The target is a bacterial DUF1820 domain-containing protein.

Target sequence: MTGKTLYRVTFLSHGKVYALYARQVESGRLWGFVEVSDLVFDIHDGLVVDPTEERLRDEFAGTRTLHLPMQSVLRVEEVEKKGPSAIRDATTGEAVVTPFPVPARPR

Starting minibinder sequence: NPPFSAFFIEIKSPEHEAKLESAAREFYDKSDPYYRKLMADYDEEVWDKYVKLQEEYDKKLDAIIAQ

Computed backbone of the complex, before any changes:
């Protein structure tokens, strides 16, 4: 429980809203960027495969640090434990792999 | 190679770094009015414009990273 801070980071990239978990979030070396590192995937010791977790793990495989434009970061929350990761289409709000709350669609 | 995106940035030279920061500054300046509006009160039309602006920046950033 103690000894490691965990963040849930929600950001917009390439028409999609991502939510993922990381242990480090820092101001970036480049002006206008936030650095997100020590990414956390798998909520159940890696034996239970969530399609969203698998997609995100594959997408960020080999990535030590994500460099996100700071205004692409919508929310950073310090959390006590990992929840579900998510990817949603930014325009339609539809889950790419699993549902995630996004701004409501038209009417 | 990883996907070309803001998620993975390798600084290749001082010139490369300057292009990345210039693009980031341009995006910040253009997006700030939309970002501030969304922070105050969600507006679907402002959100849609912001998403388009961010996609344009993503393409520009991807091109700079690929250099």
């Amino acid at each position: 429980m103690t000894g490691k801070t965990l963040y849930r980071v929600t950001f917009l990239s390439h028409g999609k809203v991502y939510a993922l978990y990381a242990r480090q979030v820092e101001s970036g070396r480049l002006w206008g960027f936030v650095e997100v590192s020590d990414l956390v995937f798998d909520i159940h010791d890696g034996l239970v495969v969530d399609p969203t977790e698998e997609r995100l793990r594959d997408e960020f495989a080999g990535t030590r640090t994500l460099h996100l434009p700071m205004q692409s970061v919508l929310r950073v929350e310090e959390v006590e434990k990992k929840g579900p990761s998510a990817i949603r289409d930014a325009t339609t709000g539809e889950a790419v792999v699993t549902p995630f709350p996004v701004p409501a669609r038209p009417r | 190679n990883p996907p070309f995106s803001a998620f993975f940035i390798e600084i290749k030279s001082p010139e490369h770094e300057a292009k990345l920061e210039s693009a980031a500054r341009e995006f910040y300046d253009k997006s700030d009015p939309y970002y501030r509006k969304l922070m105050a009160d969600y507006d679907e039309e402002v959100w849609d414009k912001y998403v388009k602006l961010q996609e344009e920046y993503d393409k520009k950033l991807d091109a700079i990273i690929a250099q």

All structures and outcomes here were computed, not measured, with each substitution judged from the predicted interface.

## Step 1: I9M and F27V

Binder Ile9, in the N-terminal loop, rested on target Phe33 and His67, while Phe27 in helix 1 covered target Pro69 and Gln71. Replacing both made no real difference to the prediction, so the starting design remained the baseline. Met9 only grazed target His67, and Val27 had no consistent partner. New contacts from binder Leu20 and Ala24 to target Phe33 and Trp31 may have compensated.

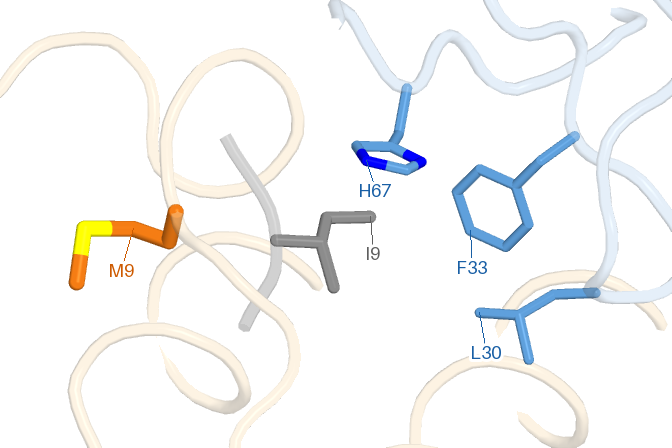
I9M with target Leu30, Phe33 and His67, showing the old side chain in gray, the new one in orange and target residues in blue. In every panel, a dashed line is a polar contact in that particular model; the description keeps to bonds found in a majority of the models.

## Step 2: Y50F and Q54N

Tyr50 and Gln54, in binder helix 2, both lay against target Leu12. Tyr50 also hydrogen-bonded to the target's Gln71 backbone, and Gln54 to its Leu12 backbone and Ser72. The predicted effect was positive, and both substitutions entered the baseline.

Phe50 and Asn54 stayed on target Leu12, and Asn54 kept the Ser72 bond, but both backbone bonds disappeared. A plain ring and a shorter amide may have fitted more comfortably around the leucine, although their contributions could not be separated.

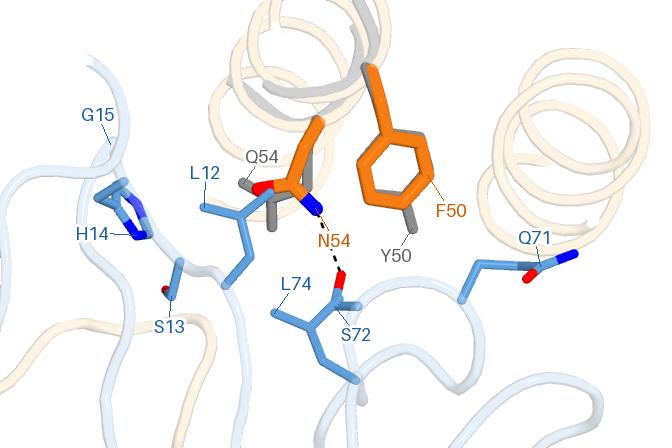
Y50F and Q54N near target Leu12, Gln71 and Ser72.

## Step 3: F4V and F27D

Binder loop residue Phe4 touched target Glu59, and Phe27 sat on target Pro69 and Gln71. This variant came out far behind in the prediction and was dropped. It could not be placed reliably on the target, leaving no contacts to interpret. Since valine had been tolerated at position 27, putting a charge beside the target's nonpolar proline was a plausible cause.

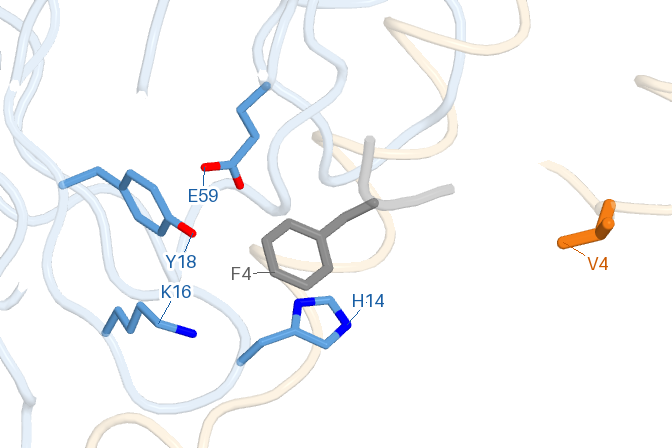
F4V, laid onto the earlier design's pose, with target His14, Lys16, Tyr18 and Glu59.

## Step 4: F4A and W47M

Binder Phe4, next to target Glu59, was changed along with Trp47 in helix 2. The tryptophan contacted target Val17, Leu74 and Ala90 and hydrogen-bonded to the Ala90 backbone. The predicted effect was negative, so the baseline stood. Ala4 made no lasting contact, and Met47 only brushed target Val17 and Leu74. Methionine lacks both the broad face and the NH donor of an indole, which probably contributed.

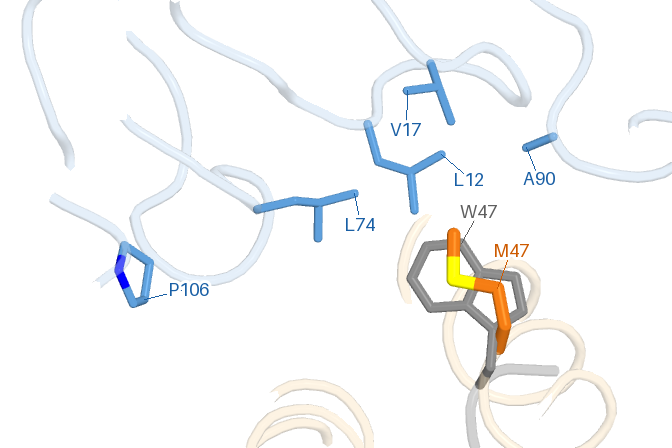
W47M among target Leu12, Val17, Leu74 and Ala90.

## Step 5: R25D and D32P

In binder helix 1, Arg25 leaned on target Trp31 and Asp32 hydrogen-bonded to target Gln71. The pair fell behind in the prediction and was not kept. Asp25 still reached the tryptophan, but Pro32 lost the glutamine, and binder Tyr35 lost its bond to the target's Val73 backbone. Proline cannot replace aspartate's side-chain hydrogen bond and may also have disturbed the helix.

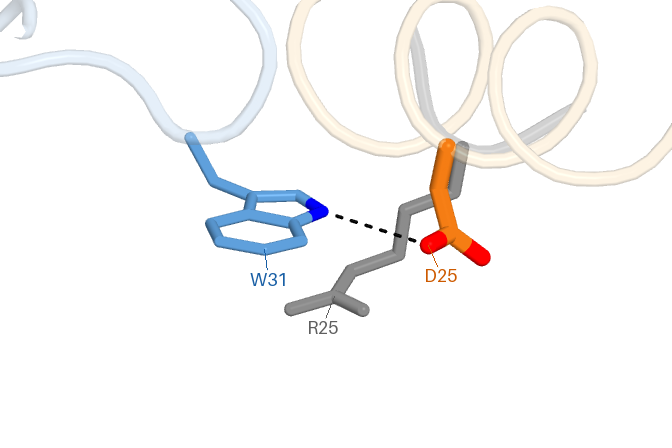
R25D beside target Trp31.

## Step 6: F8R and D62E

Binder Phe8 in the loop only skimmed target Thr65 and His67, while Asp62 in helix 2 hydrogen-bonded to target His14. The variant came out ahead in the prediction and became the baseline.

Glu62 kept the bond and also lay against the histidine, perhaps thanks to its extra methylene. Arg8 had little contact, just a light touch on target His67, but a charged residue may have suited this loosely engaged site better than a hydrophobic ring. Either substitution could have supplied the gain.

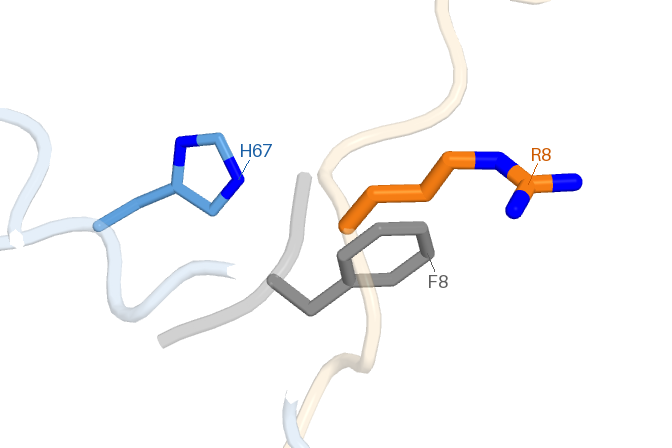
F8R near target His67, with the old binder laid onto the new pose.

## Step 7: F7Y and W47V

In the new baseline, binder loop residue Phe7 made only glancing contact with target Thr63 and Thr65, while Trp47 spanned target Leu12, Val17, Leu74 and Ala90. The predicted effect was strongly negative, and neither substitution was retained.

Tyr7 settled against target Phe11, Phe60, Leu66 and Leu68 and hydrogen-bonded to Ser13 and His67. Val47, however, scarcely reached target Ala90. Leaving the tryptophan's hydrophobic site largely uncovered seemed the likelier problem.

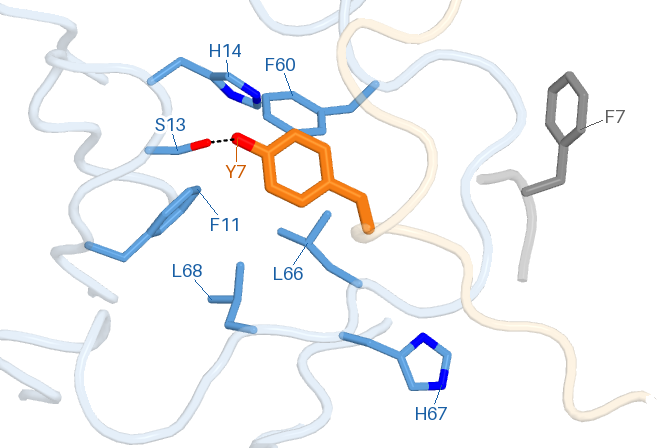
F7Y with target Phe11, Ser13, Phe60 and Leu66 to Leu68, with the old binder laid onto the new pose.

## Step 8: F7Y and E17A

The loosely placed binder Phe7 again became tyrosine, this time alongside a substitution of Glu17, which touched target Leu30 from helix 1. The prediction was about level, and the baseline was unchanged. Tyr7 again reached the target's Phe11, Leu66 and Leu68 and bonded to Ser13, while Ala17 nearly lost target Leu30. This pointed to W47V as the main liability in step 7.

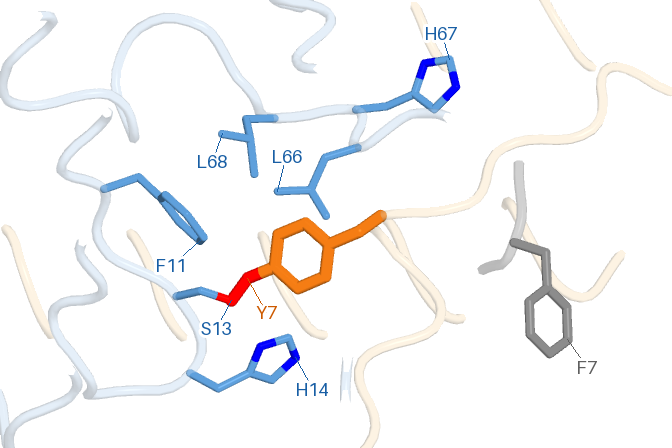
F7Y near target Phe11, Ser13, His14 and Leu66 to Leu68, with the old binder overlaid on the new pose.

## Step 9: E17Q and L61F

Binder Glu17 contacted target Leu30, and Leu61 in helix 2 contacted target Phe33. Together the substitutions had a positive predicted effect, and both were carried forward.

Gln17 kept the same partner, while Phe61 bridged target Phe33 and Pro69. The larger ring probably covered this nonpolar patch more fully, though removing a charge beside target Leu30 may also have helped.

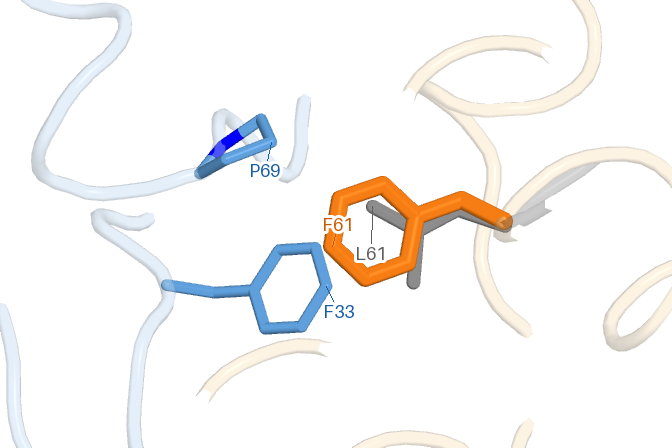
L61F with target Phe33 and Pro69.

## Step 10: L20F and D58L

Binder Leu20 in helix 1 met target Leu30, and Asp58 in helix 2 lay against target His14 and hydrogen-bonded to its backbone. The prediction put this variant far behind, and it was discarded. Phe20 kept its partner, and Leu58 touched target Ser13 and His14 without the bond. Binder Phe7 also lost target Phe11 and Ser13. Covering a backbone polar group with leucine was a likely cost, though extra bulk at position 20 could have added to it.

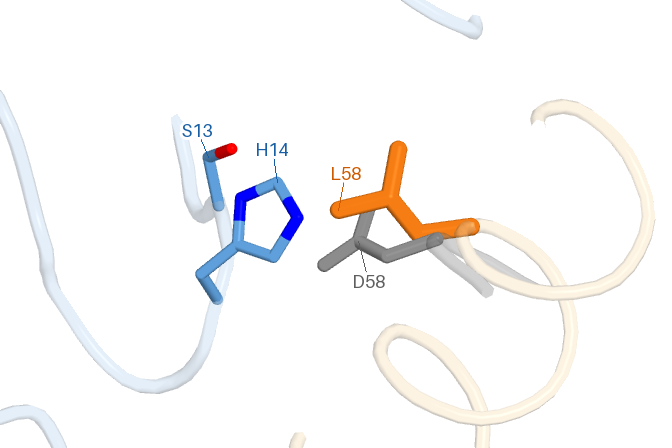
D58L beside target Ser13 and His14.

## Step 11: E55L and E62D

Binder Glu55 in helix 2 ran along target His14 and Gly15, and Glu62 both touched and bonded to that histidine. The predicted effect was roughly neutral, so both glutamates stayed. Leu55 retained contact with target His14, and Asp62 retained the hydrogen bond. Unless the substitutions offset each other, neither the charge at 55 nor the extra length at 62 mattered much.

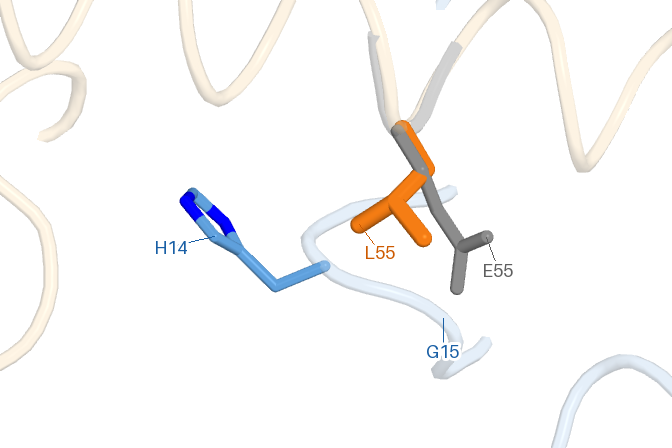
E55L next to target His14 and Gly15.

## Step 12: A24L and D58S

Binder Ala24 in helix 1 nestled against target Trp31, Gly32 and Phe33, while Asp58 held the target's His14 backbone. A large negative effect was predicted, and the pair was rejected. The modelled placement was too uncertain to assign contacts. Leucine may have crowded the alanine's site, and serine may have been too short to replace the aspartate.

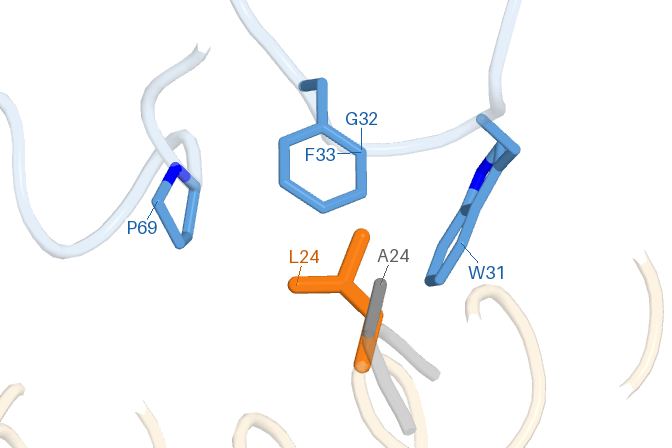
A24L with target Trp31, Gly32, Phe33 and Pro69.

## Step 13: R8Y and W47L

By now, binder Arg8 hydrogen-bonded to target Thr63 and the Glu59 backbone, and Trp47 still covered target Leu12, Val17, Leu74 and Ala90. The variant came out behind in the prediction, leaving the baseline in place. Tyr8 exchanged the arginine's bonds for contact with target His67, and Leu47 found no stable partner. Both losses could have mattered, and an aliphatic residue had again failed to reproduce the indole's contacts.

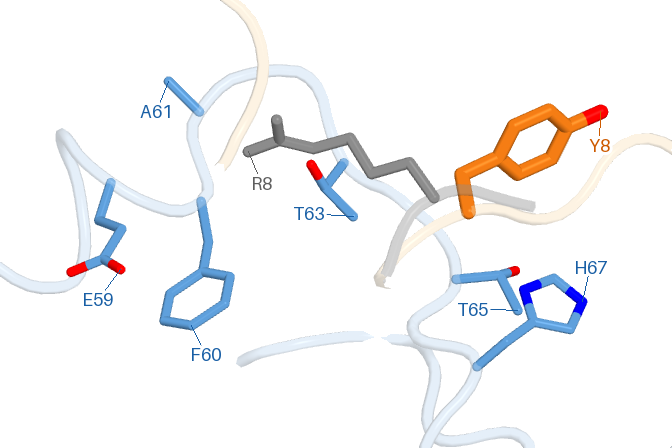
R8Y near target Glu59, Thr63, Thr65 and His67.

## Step 14: E55M and F61A

Binder Glu55 bordered target His14 and Gly15, and Phe61 covered target Phe33 and Pro69. The predicted effect was sharply negative, and neither substitution was adopted. Met55 kept only target Gly15, while Ala61 made no sustained contact. With leucine already tolerated at 55, removing the ring at 61 was the more probable cause.

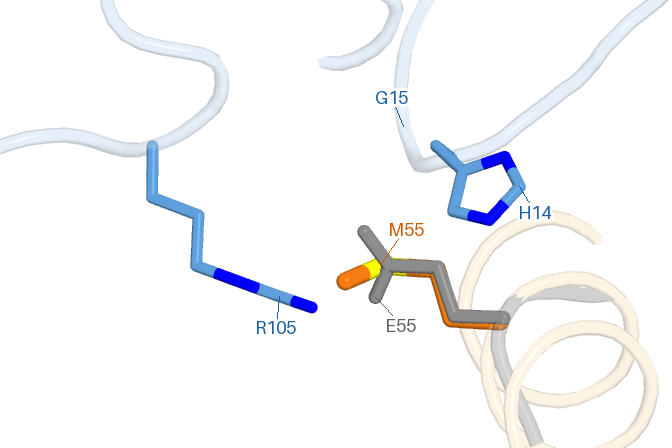
E55M with target His14, Gly15 and Arg105.

## Step 15: Y35Q and N54L

Binder Tyr35 in helix 1 rested on target Gln71 and bonded to the Val73 backbone, while Asn54 touched target Leu12 and bonded to Ser72. This pair finished behind in the prediction and was set aside.

Gln35 bonded to the target's Gln71 backbone instead, and Leu54 touched both former partners without a hydrogen bond. Leaving the target's serine against a nonpolar side chain may have hurt. Binder Phe7 also lost part of its packing, which blurred the explanation.

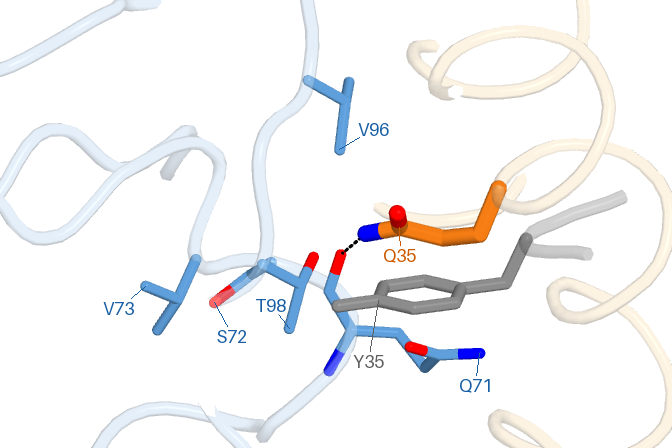
Y35Q near target Gln71, Ser72 and Val73.

## Step 16: F4V and F61W

Binder Phe4 now contacted target His14, Tyr18 and Glu59, and Phe61 remained on target Phe33 and Pro69. The prediction hardly moved, and the baseline was retained. Val4 had no persistent contact, while Trp61 covered the same patch as phenylalanine. Position 61 apparently had room for a larger aromatic, and the tolerance of Val4 strengthened the suspicion of F27D in step 3.

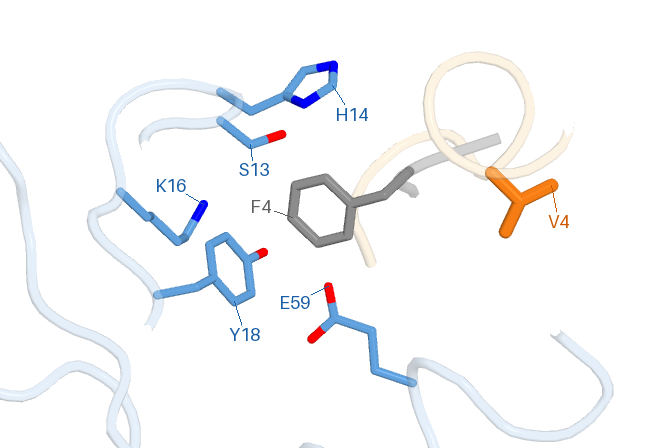
F4V with target His14, Tyr18 and Glu59.

## Step 17: N54E and E55Q

Binder Asn54 engaged target Leu12 and Ser72, and neighbouring Glu55 engaged target His14 and Gly15. Here the predicted effect was negative, and the variant was dropped. Glu54 and Gln55 kept the same interactions, including the bond to target Ser72, so the contacts did not explain the result.

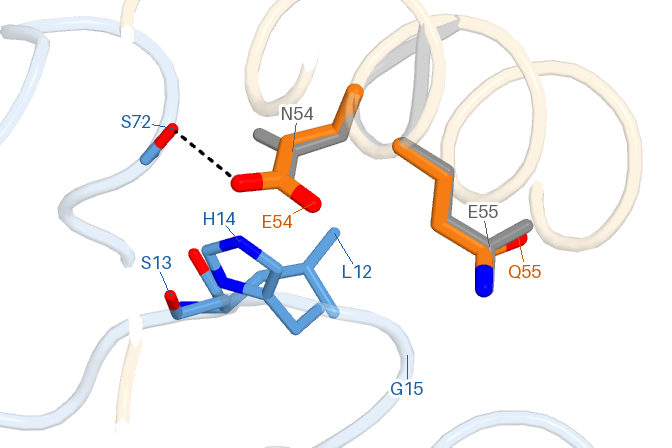
N54E and E55Q alongside target Leu12 to Gly15 and Ser72.

## Step 18: A24L and N54M

Binder Ala24 sat close to target Trp31, Gly32 and Phe33, and Asn54 bonded to target Ser72 beside Leu12. The variant landed far behind in the prediction and was not taken forward.

Leu24 additionally reached target Pro69, but binder Phe27 lost that proline, and binder Leu20 and Glu21 came away from target Leu30. This suggested that the extra bulk had displaced helix 1. Met54 also gave up the serine hydrogen bond, so both substitutions may have contributed.

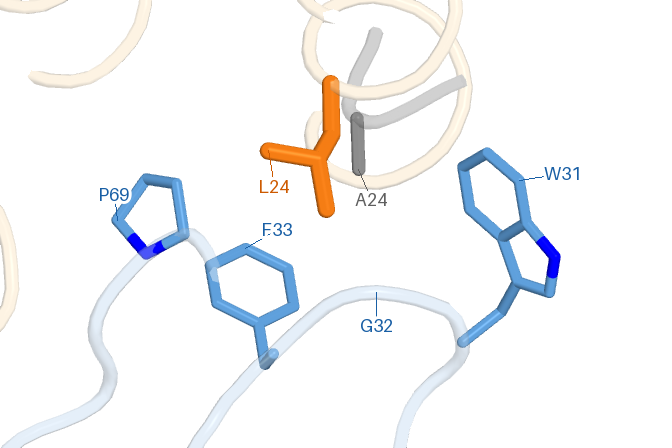
A24L beside target Trp31, Gly32, Phe33 and Pro69.

## Step 19: F27Q and D32Y

Binder Phe27 lay over target Pro69 and Gln71, and Asp32 hydrogen-bonded to that glutamine. The predicted effect was negative, and the baseline held. Gln27 kept only target Gln71, Tyr32 had no regular partner, and binder Tyr35 lost its hold on target Gln71 and Val73. As in step 5, replacing Asp32 coincided with losing the Tyr35 bond, suggesting that the aspartate helped seat this part of the helix.

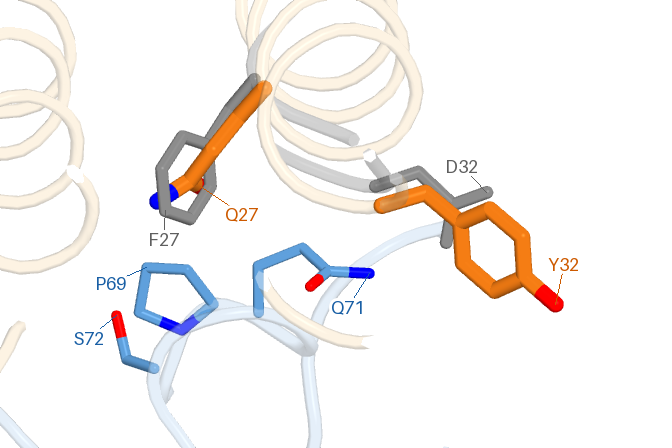
F27Q and D32Y with target Pro69, Gln71 and Ser72.

## What the predictions favored

The best design came from step 9. It carried F8R, E17Q, Y50F, Q54N, L61F and D62E, and came out far ahead of the start in the prediction, with a confidently modelled interface.

Final sequence: NPPFSAFRIEIKSPEHQAKLESAAREFYDKSDPYYRKLMADYDEEVWDKFVKLNEEYDKKFEAIIAQ

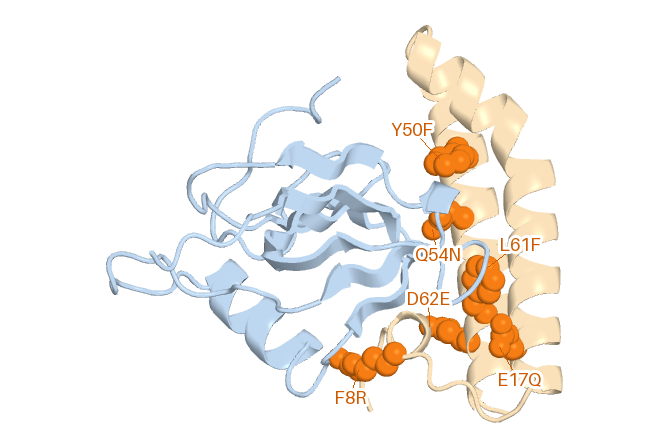
The whole final complex, with the target pale blue, the binder pale orange and side chains that differ from the start as orange spheres.

Because substitutions came in pairs, the preferences at single positions remain inferences. The predictions favored two aromatic anchors on binder helix 2: tryptophan at 47, against target Leu12, Val17, Leu74 and Ala90, and phenylalanine or tryptophan at 61, across target Phe33 and Pro69. Binder Phe50 added cover on target Leu12, while phenylalanine or tyrosine at 7 suited target Phe11, Leu66 and Leu68.

Around these, the predictions favored short polar side chains: binder Asn54 for target Ser72, Asp58 for the target's His14 backbone, and Asp32 for target Gln71. Position 24 did best as a small alanine against target Trp31 to Phe33. Binder positions 4, 9, 17, 55 and 62 appeared more forgiving.

The changes to avoid, for predicted binding, were shrinking the anchors at 47 or 61, adding bulk at 24, placing a charged or polar residue at 27, and swapping the short hydrogen-bonding residues at 32, 54 or 58 for nonpolar ones or ones of a different reach.